Q: The target is an antibiotic biosynthesis monooxygenase from Gammaproteobacteria.

Target sequence: MIVIIATMKVKEGSGPEFESVMSELADAVRKDEPGNIQYTINLTSDGDYVILEKYKDQAAVQAHQKATHFKTSFPKLSQHLDGPPKIQFLKEVY

Starting nanobody sequence: QVQLVESGGGLVQPGGSLRLSCAASGFTSGIYLSSWVRQAPGEGFEWVSSIMYGGYTFDGDSAKGRFTTSRDDAKNTLYLQMSNLQPEDTGVYYCATLTRLSRTTGERSWGQGTQVTVSS

The predicted pose of the binder on its target:
Amino acid sequence: MIVIIATMKVKEGSGPEFESVMSELADAVRKDEPGNIQYTINLTSDGDYVILEKYKDQAAVQAHQKATHFKTSFPKLSQHLDGPPKIQFLKEVY
Amino acid sequence: QVQLVESGGGLVQPGGSLRLSCAASGFTSGIYLSSWVRQAPGEGFEWVSSIMYGGYTFDGDSAKGRFTTSRDDAKNTLYLQMSNLQPEDTGVYYCATLTRLSRTTGERSWGQGTQVTVSS
């Protein structure tokens, strides 16, 4: 199992639109990516968005990165970012 | 360990164009995210743009519509194509990389920077 934590700062005022686009993407990931185990959108107390992702293996991660729904959503998401994403890759141990 | 060398900066007139390069060497196989940042004289660092695995780009406000980030995986080189440059784009431009197997916060490698000066 591969766990990904993606932390994103979003521009002031962009939260509702970012959440709308991210929700559509998350629905598509859950529906169309059989190797995806979890794809949740979370908000920290500081107002940052944290996407918690879990995949069966590396091939499932690559399928996510190449997916049409990711490609089409990405430009809509990127315009709301207030900095580069912070990304962590974790191996699930239990 | 990834080593980064920026190049392609210089003096250009307002409205001009430059292409910056960031050549990566050493242990490059795990590079996941690469970024351009800049520092104007007397200012902090400003995020310009990023490119991740698969060619997806994230642009800061200063880059939108004017700058294009790309990479050549065969050469391990990151590019920043800048157009319609203005005096406010003056600064030292750095590239940074994040490897896929970084620990919790990710280790970034930085280059030495390349100077861009936009002046009439």

All structures and outcomes here are computed predictions, untested by experiment.

Numbering each chain sequentially, what comes of changing the binder's Ser50 to Gly, Tyr53 to Leu, Ser102 to Gly and Thr104 to Gly?

A: The design ranks worse than the start, which remains the working design. Neither has a reliable placement on the target, so contacts cannot explain the difference.

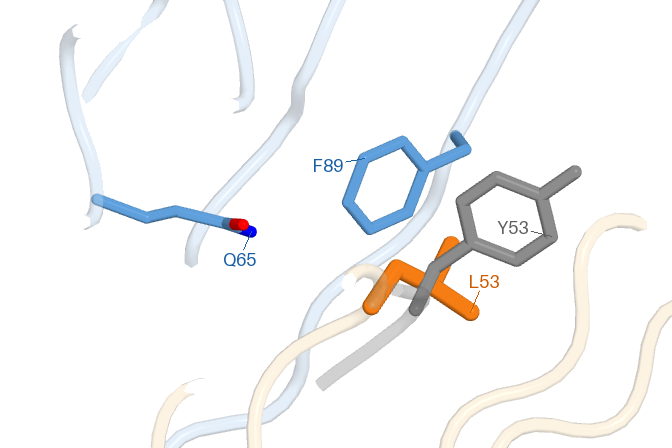
Binder Tyr53 to Leu near target Gln65 and Phe89, with the old side chain gray, the new one orange and target residues blue. Only one of the repeated predictions is pictured each time, with dashes for its possible hydrogen bonds; the text goes by what most predictions agree on, which may be fewer bonds.

Q: What about Phe58 to Ser and Asp59 to Glu, in the binder's CDR2?

A: A predicted loss. The edits remove an aromatic ring and lengthen an acidic side chain, and the binder's position stays uncertain.

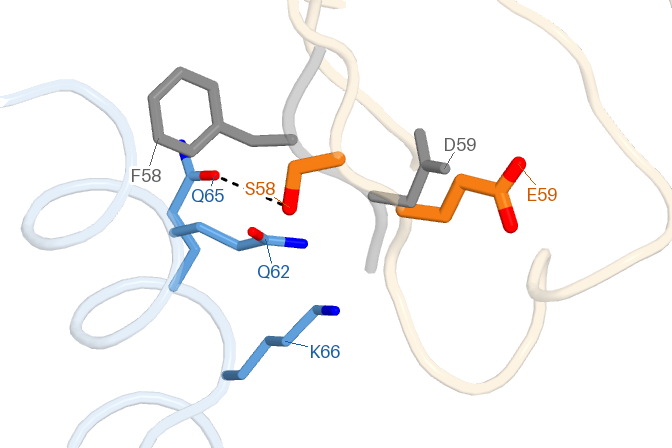
Binder Phe58 to Ser and Asp59 to Glu, with target Gln62, Gln65 and Lys66.

Q: And Ser35 to Gln, Met52 to Tyr, Tyr53 to Ser and Thr104 to Ser?

A: This ranks worse too. With edits in all three binder loops and no dependable pose, none can be singled out.

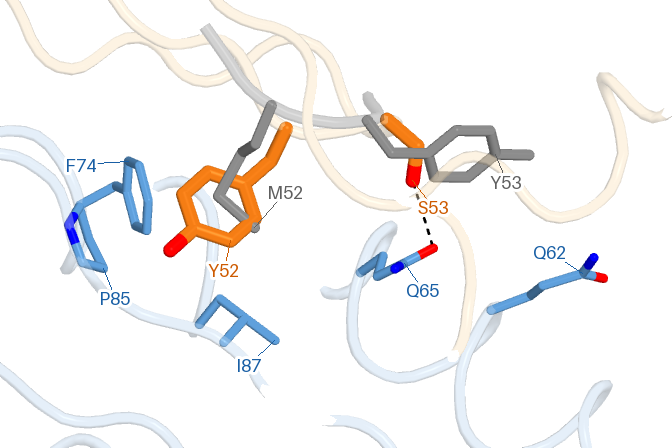
Binder Met52 to Tyr and Tyr53 to Ser, with target Gln62, Gln65, Phe74, Pro85 and Ile87.

Q: How does Leu33 to Arg fare alone?

A: It brings a predicted loss. A charged side chain replaces a hydrophobic one in CDR1, but there are no trustworthy contacts to interpret.

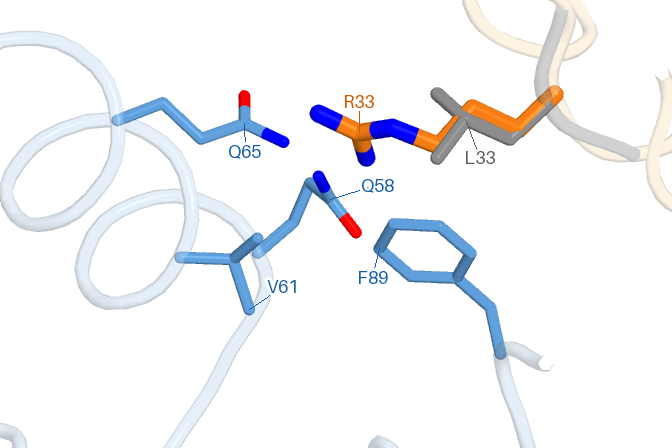
Binder Leu33 to Arg beside target Gln58, Val61, Gln65 and Phe89.

Q: What about Tyr32 to Ser with Leu98 to Tyr?

A: The pair ranks below the start. CDR1 loses a ring and CDR3 gains one, without the binder settling into a clear position.

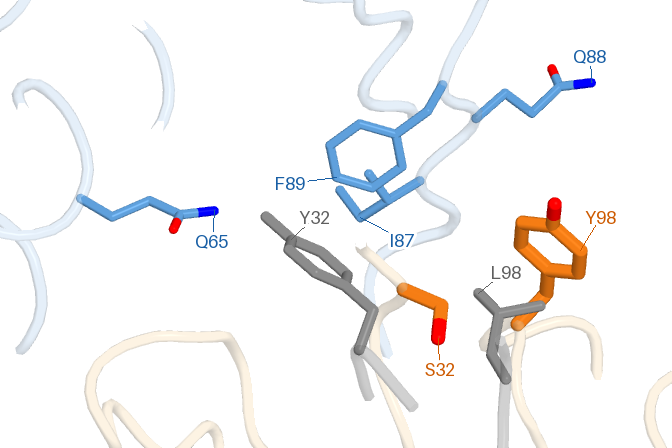
Binder Leu98 to Tyr and Tyr32 to Ser, with target Gln65, Ile87, Gln88 and Phe89.

Q: And Tyr53 to His by itself?

A: Again a predicted loss. Histidine offers CDR2 a smaller, more polar ring, though the pose is too uncertain to show why that matters.

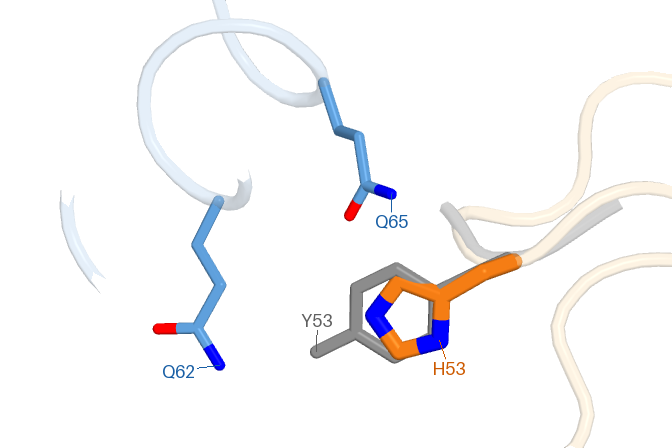
Binder Tyr53 to His near target Gln62 and Gln65.

Q: What happens with Leu33 to Met, Tyr56 to Asp, Thr57 to Phe and Phe58 to Ile?

A: The design ranks worse, so the start is still the working design. Three consecutive CDR2 residues change along with one in CDR1, and the placement remains unresolved.

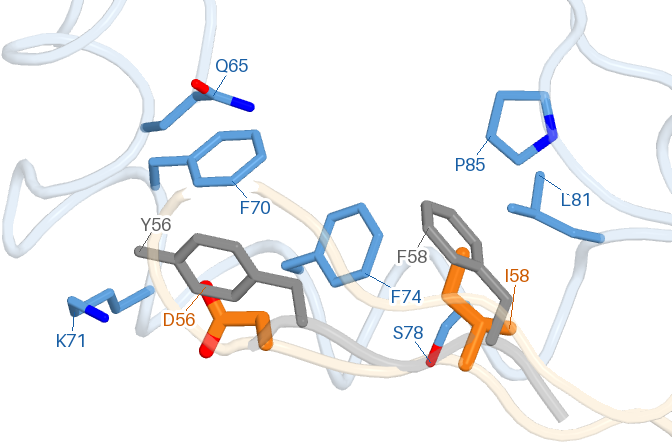
Binder Tyr56 to Asp and Phe58 to Ile, with target residues including Phe70, Lys71, Phe74 and Leu81.

Q: How does Thr104 to Gly fare alone?

A: It gives a predicted gain and becomes the working design. The binder now has a credible pose, in which Gly104 of CDR3 makes a backbone-to-backbone hydrogen bond with Leu90 on a target strand. Losing the branched threonine may let the loop bend to meet that strand. The same edit appears in the first design, where its companions apparently cancel the benefit.

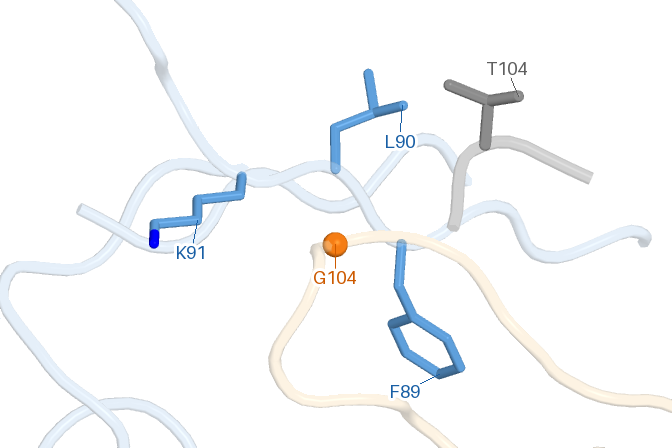
Binder Thr104 to Gly beside target Phe89, Leu90 and Lys91.

Q: With Gly104 kept, what do Tyr32 to Val and Leu33 to Pro do?

A: The modelled interface deteriorates sharply. Beforehand, binder Tyr32 rests against target Ile87 and Phe89, while Leu33 only grazes target Pro85. Afterwards there is no reliable pose. Lost aromatic packing or proline's constraint on the backbone could each be responsible.

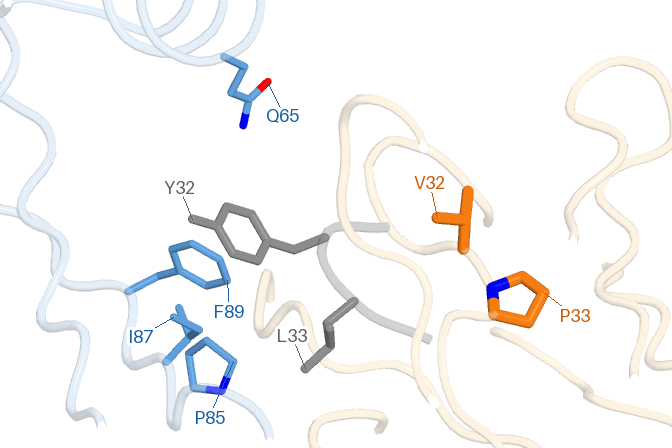
Binder Tyr32 to Val and Leu33 to Pro, with target Gln65, Pro85, Ile87 and Phe89.

Q: And Tyr32 to His alone?

A: A large predicted loss. This one edit is enough to make the placement uncertain again, suggesting that the hydrophobic target residues Ile87 and Phe89 need more than a small, polar ring against them.

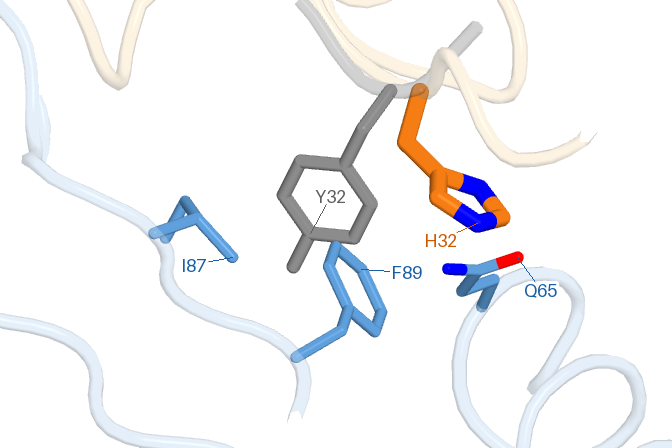
Binder Tyr32 to His near target Gln65, Ile87 and Phe89.

Q: What about Gly104 to Asp?

A: The ranking is essentially unchanged, and glycine stays. Aspartate gives up the backbone bond to target Leu90 and only brushes Phe89 and Lys91. So neither that bond nor glycine seems essential, and the earlier gain may owe more to removing threonine.

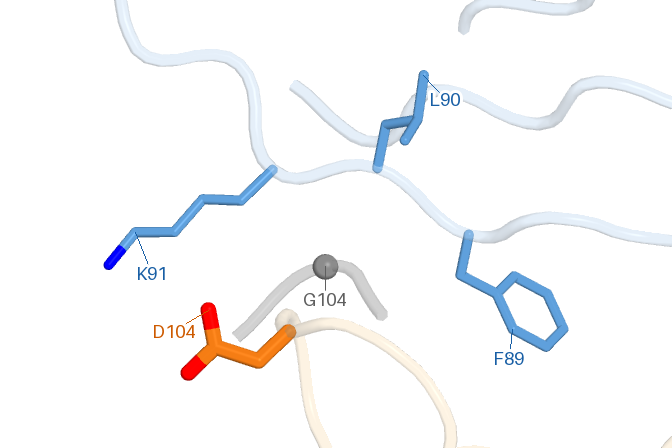
Binder Gly104 to Asp beside target Phe89, Leu90 and Lys91.

Q: How does Met52 to Ile do?

A: It ranks worse. Methionine makes only glancing contact with target Phe74, yet with isoleucine the pose becomes unreliable. So light a contact explains little, though branching near the backbone may suit this CDR2 position poorly.

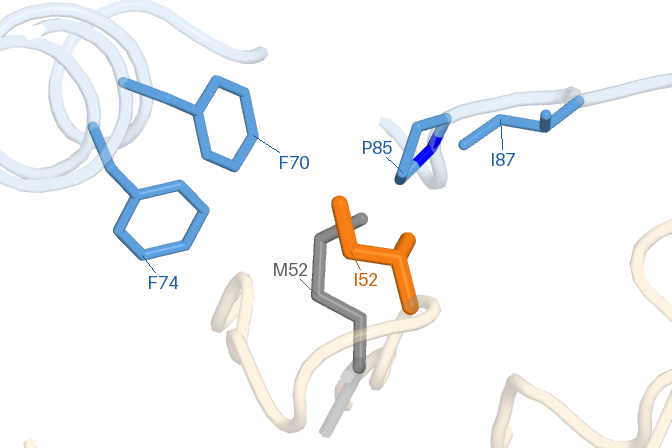
Binder Met52 to Ile, with target Phe70, Phe74, Pro85 and Ile87.

Q: And Tyr56 to Ala?

A: The modelled interface improves greatly, and Ala56 joins the working design. Tyrosine lies against Phe70, Lys71 and Phe74 on a target helix, and alanine still reaches both phenylalanines. Elsewhere, binder Phe58 loses target Leu81, but binder Tyr32 gains packing with target Ile4 and Val61 and a backbone hydrogen bond to Gln65. The bulky ring at 56 plausibly keeps the binder from seating this way.

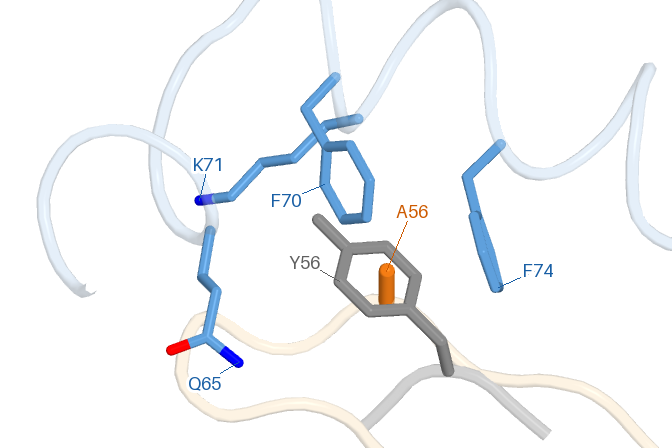
Binder Tyr56 to Ala near target Gln65, Phe70, Lys71 and Phe74.

Q: From there, what about Tyr53 to Phe with Gly106 to Val?

A: That ranks far worse. Phenylalanine keeps tyrosine's contacts with target Gln62, Gln65 and Lys66. Valine presses against target Phe89, which glycine only skims, and binder Phe58 loses target Pro84. The polar helix face may prefer tyrosine's hydroxyl, or valine may crowd CDR3, but the contacts do not settle it.

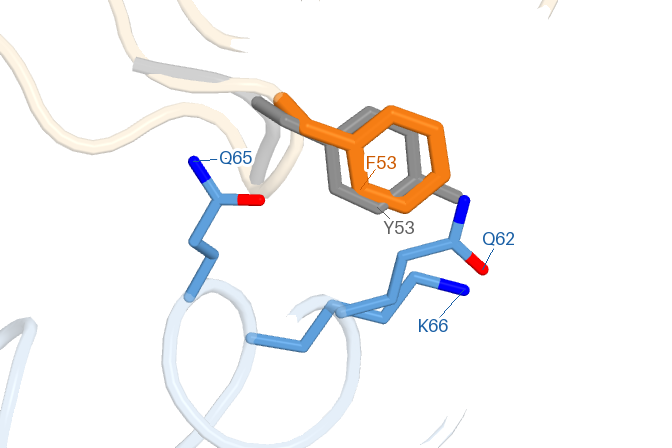
Binder Tyr53 to Phe beside target Gln62, Gln65 and Lys66.

Q: What comes of Ser29 to Ala, Tyr32 to Ile, Tyr53 to Ile and Arg103 to Lys?

A: The predicted loss is large, and no dependable pose remains. In the working design, Ser29 only brushes target Gln58 and Gln62, as Arg103 does target Lys91. The tyrosines do much more: Tyr32 contacts target Ile4, Val61, Gln65, Ile87 and Phe89, and Tyr53 lies along the polar helix face. Their removal is the likelier cause, although it is not isolated here.

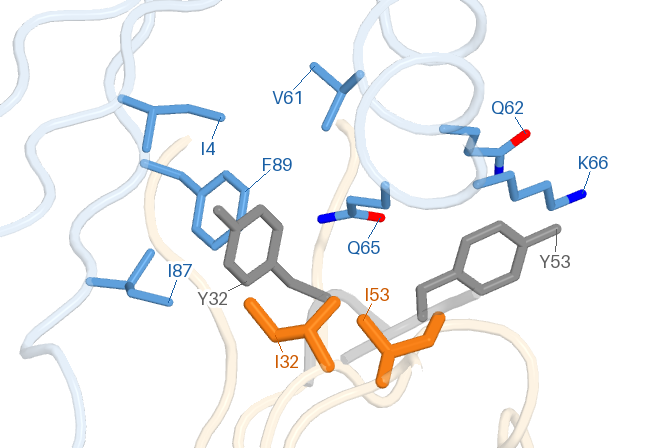
Binder Tyr32 to Ile and Tyr53 to Ile, with target Ile4, Val61, Gln62, Gln65, Lys66, Ile87 and Phe89.

Q: And Tyr32 to Ala with Phe58 to Tyr?

A: The modelled interface deteriorates severely, and the binder adopts a different pose. Ala32 has no consistent contact with the target. Residue 58 moves from target Phe74, Pro84 and Pro85 to Ile2, Gln58 and Phe89. That fits Tyr32 acting as an anchor, though the added hydroxyl at 58 may contribute.

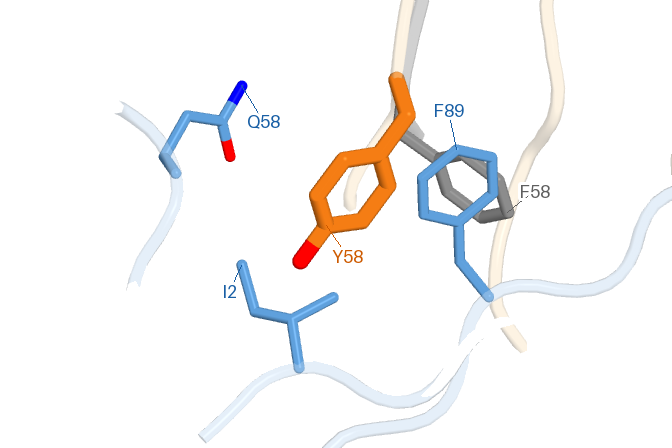
Binder Phe58 to Tyr, with the old binder overlaid on the new pose beside target Ile2, Gln58 and Phe89.

Q: What about Met52 to Tyr with Arg100 to Leu?

A: The pair ranks better, and both are carried forward. Met52 by now contacts target Phe70, whereas tyrosine reaches both Phe70 and Phe74, adding a ring to an aromatic patch. In CDR3, Leu100 keeps arginine's packing with target Ile2 and Phe89 and adds Gln58 and Val61, and a backbone hydrogen bond to Gln58 replaces arginine's bond. An uncharged side chain probably suits this largely hydrophobic spot, but either edit could supply the gain.

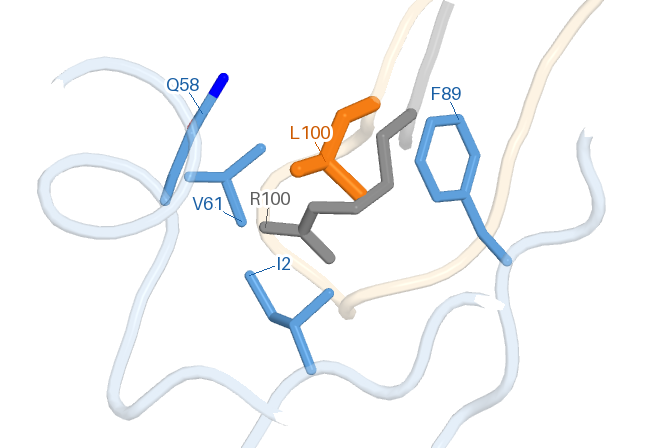
Binder Arg100 to Leu among target Ile2, Gln58, Val61 and Phe89.

Q: And Phe58 to Leu, Thr99 to Arg, Ser102 to Gly and Arg103 to Glu?

A: A predicted gain, so all four enter the working design. Leu58 retains target Phe74, Leu81 and Pro85 but loses Pro84. The CDR3 contacts are faint: residue 99 grazes target Phe89 before and after, and Gly102 newly brushes target Gln58. Glu103 skims target Ile2, Leu90 and Lys91, and its negative charge may suit that lysine better than arginine does.

Elsewhere, binder Ala56 gains target Pro75, and binder Asp59 gains a backbone hydrogen bond to target Ser78. Backbone bonds from binder Ser29 to target Gln62 and from binder Gly54 to target Lys71 disappear. No single edit can take the credit.

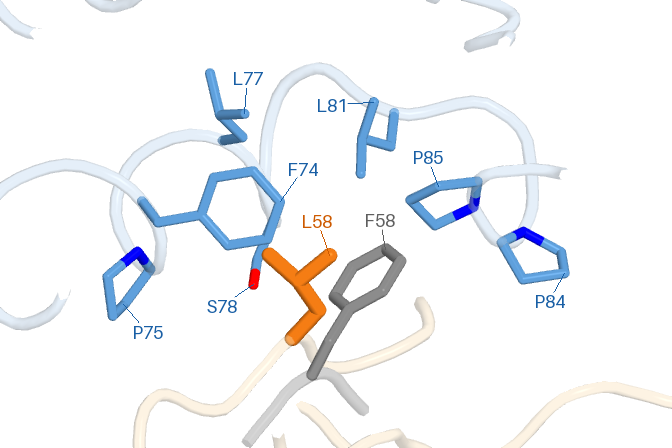
Binder Phe58 to Leu, with target residues including Phe74, Ser78, Leu81, Pro84 and Pro85.

Q: Which design is best overall?

A: This last one, which ranks far better than the start and has a confidently predicted interface. It carries Met52 to Tyr, Tyr56 to Ala, Phe58 to Leu, Thr99 to Arg, Arg100 to Leu, Ser102 to Gly, Arg103 to Glu and Thr104 to Gly.

Final sequence: QVQLVESGGGLVQPGGSLRLSCAASGFTSGIYLSSWVRQAPGEGFEWVSSIYYGGATLDGDSAKGRFTTSRDDAKNTLYLQMSNLQPEDTGVYYCATLRLLGEGTGERSWGQGTQVTVSS

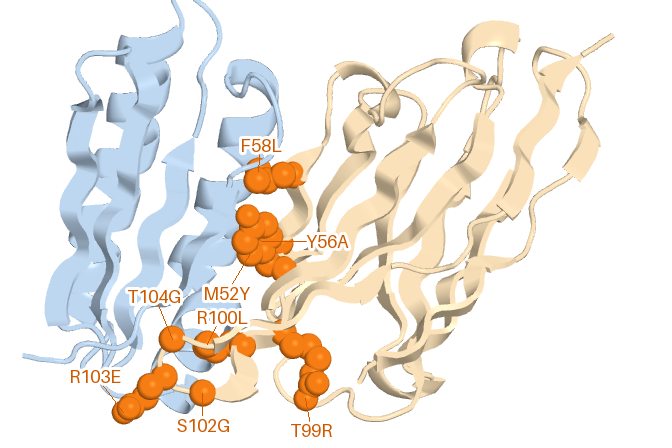
The final complex, with the target pale blue, the binder pale orange and side chains that differ from the start as orange spheres.

Q: So what does this target want from a binder?

A: The predictions favor covering two hydrophobic patches. On the target strands bearing Ile2, Ile4, Ile87 and Phe89, that means tyrosine at binder position 32, supported by leucines at 98 and 100. Around target Phe70 and Phe74, it means a small residue such as alanine at binder position 56. Tyrosine at 52 and leucine at 58 fit there too, though like Leu100 they arrive only in combined edits.

Between the patches, binder Tyr53 lies on target Gln62, Gln65 and Lys66. Binder Arg108 hydrogen-bonds to the backbone of target Ile87, and the framework contributes Trp47 against target Gly83 and Pro84, plus a salt bridge from Asp61 to target Lys11.

At binder position 104, the predictions favor glycine over threonine and accept aspartate about equally. They argue against tyrosine at 56, isoleucine at 52 and replacing Tyr53, although that last evidence comes mostly from combined edits. Above all they favor keeping Tyr32, where even histidine brings a large predicted loss.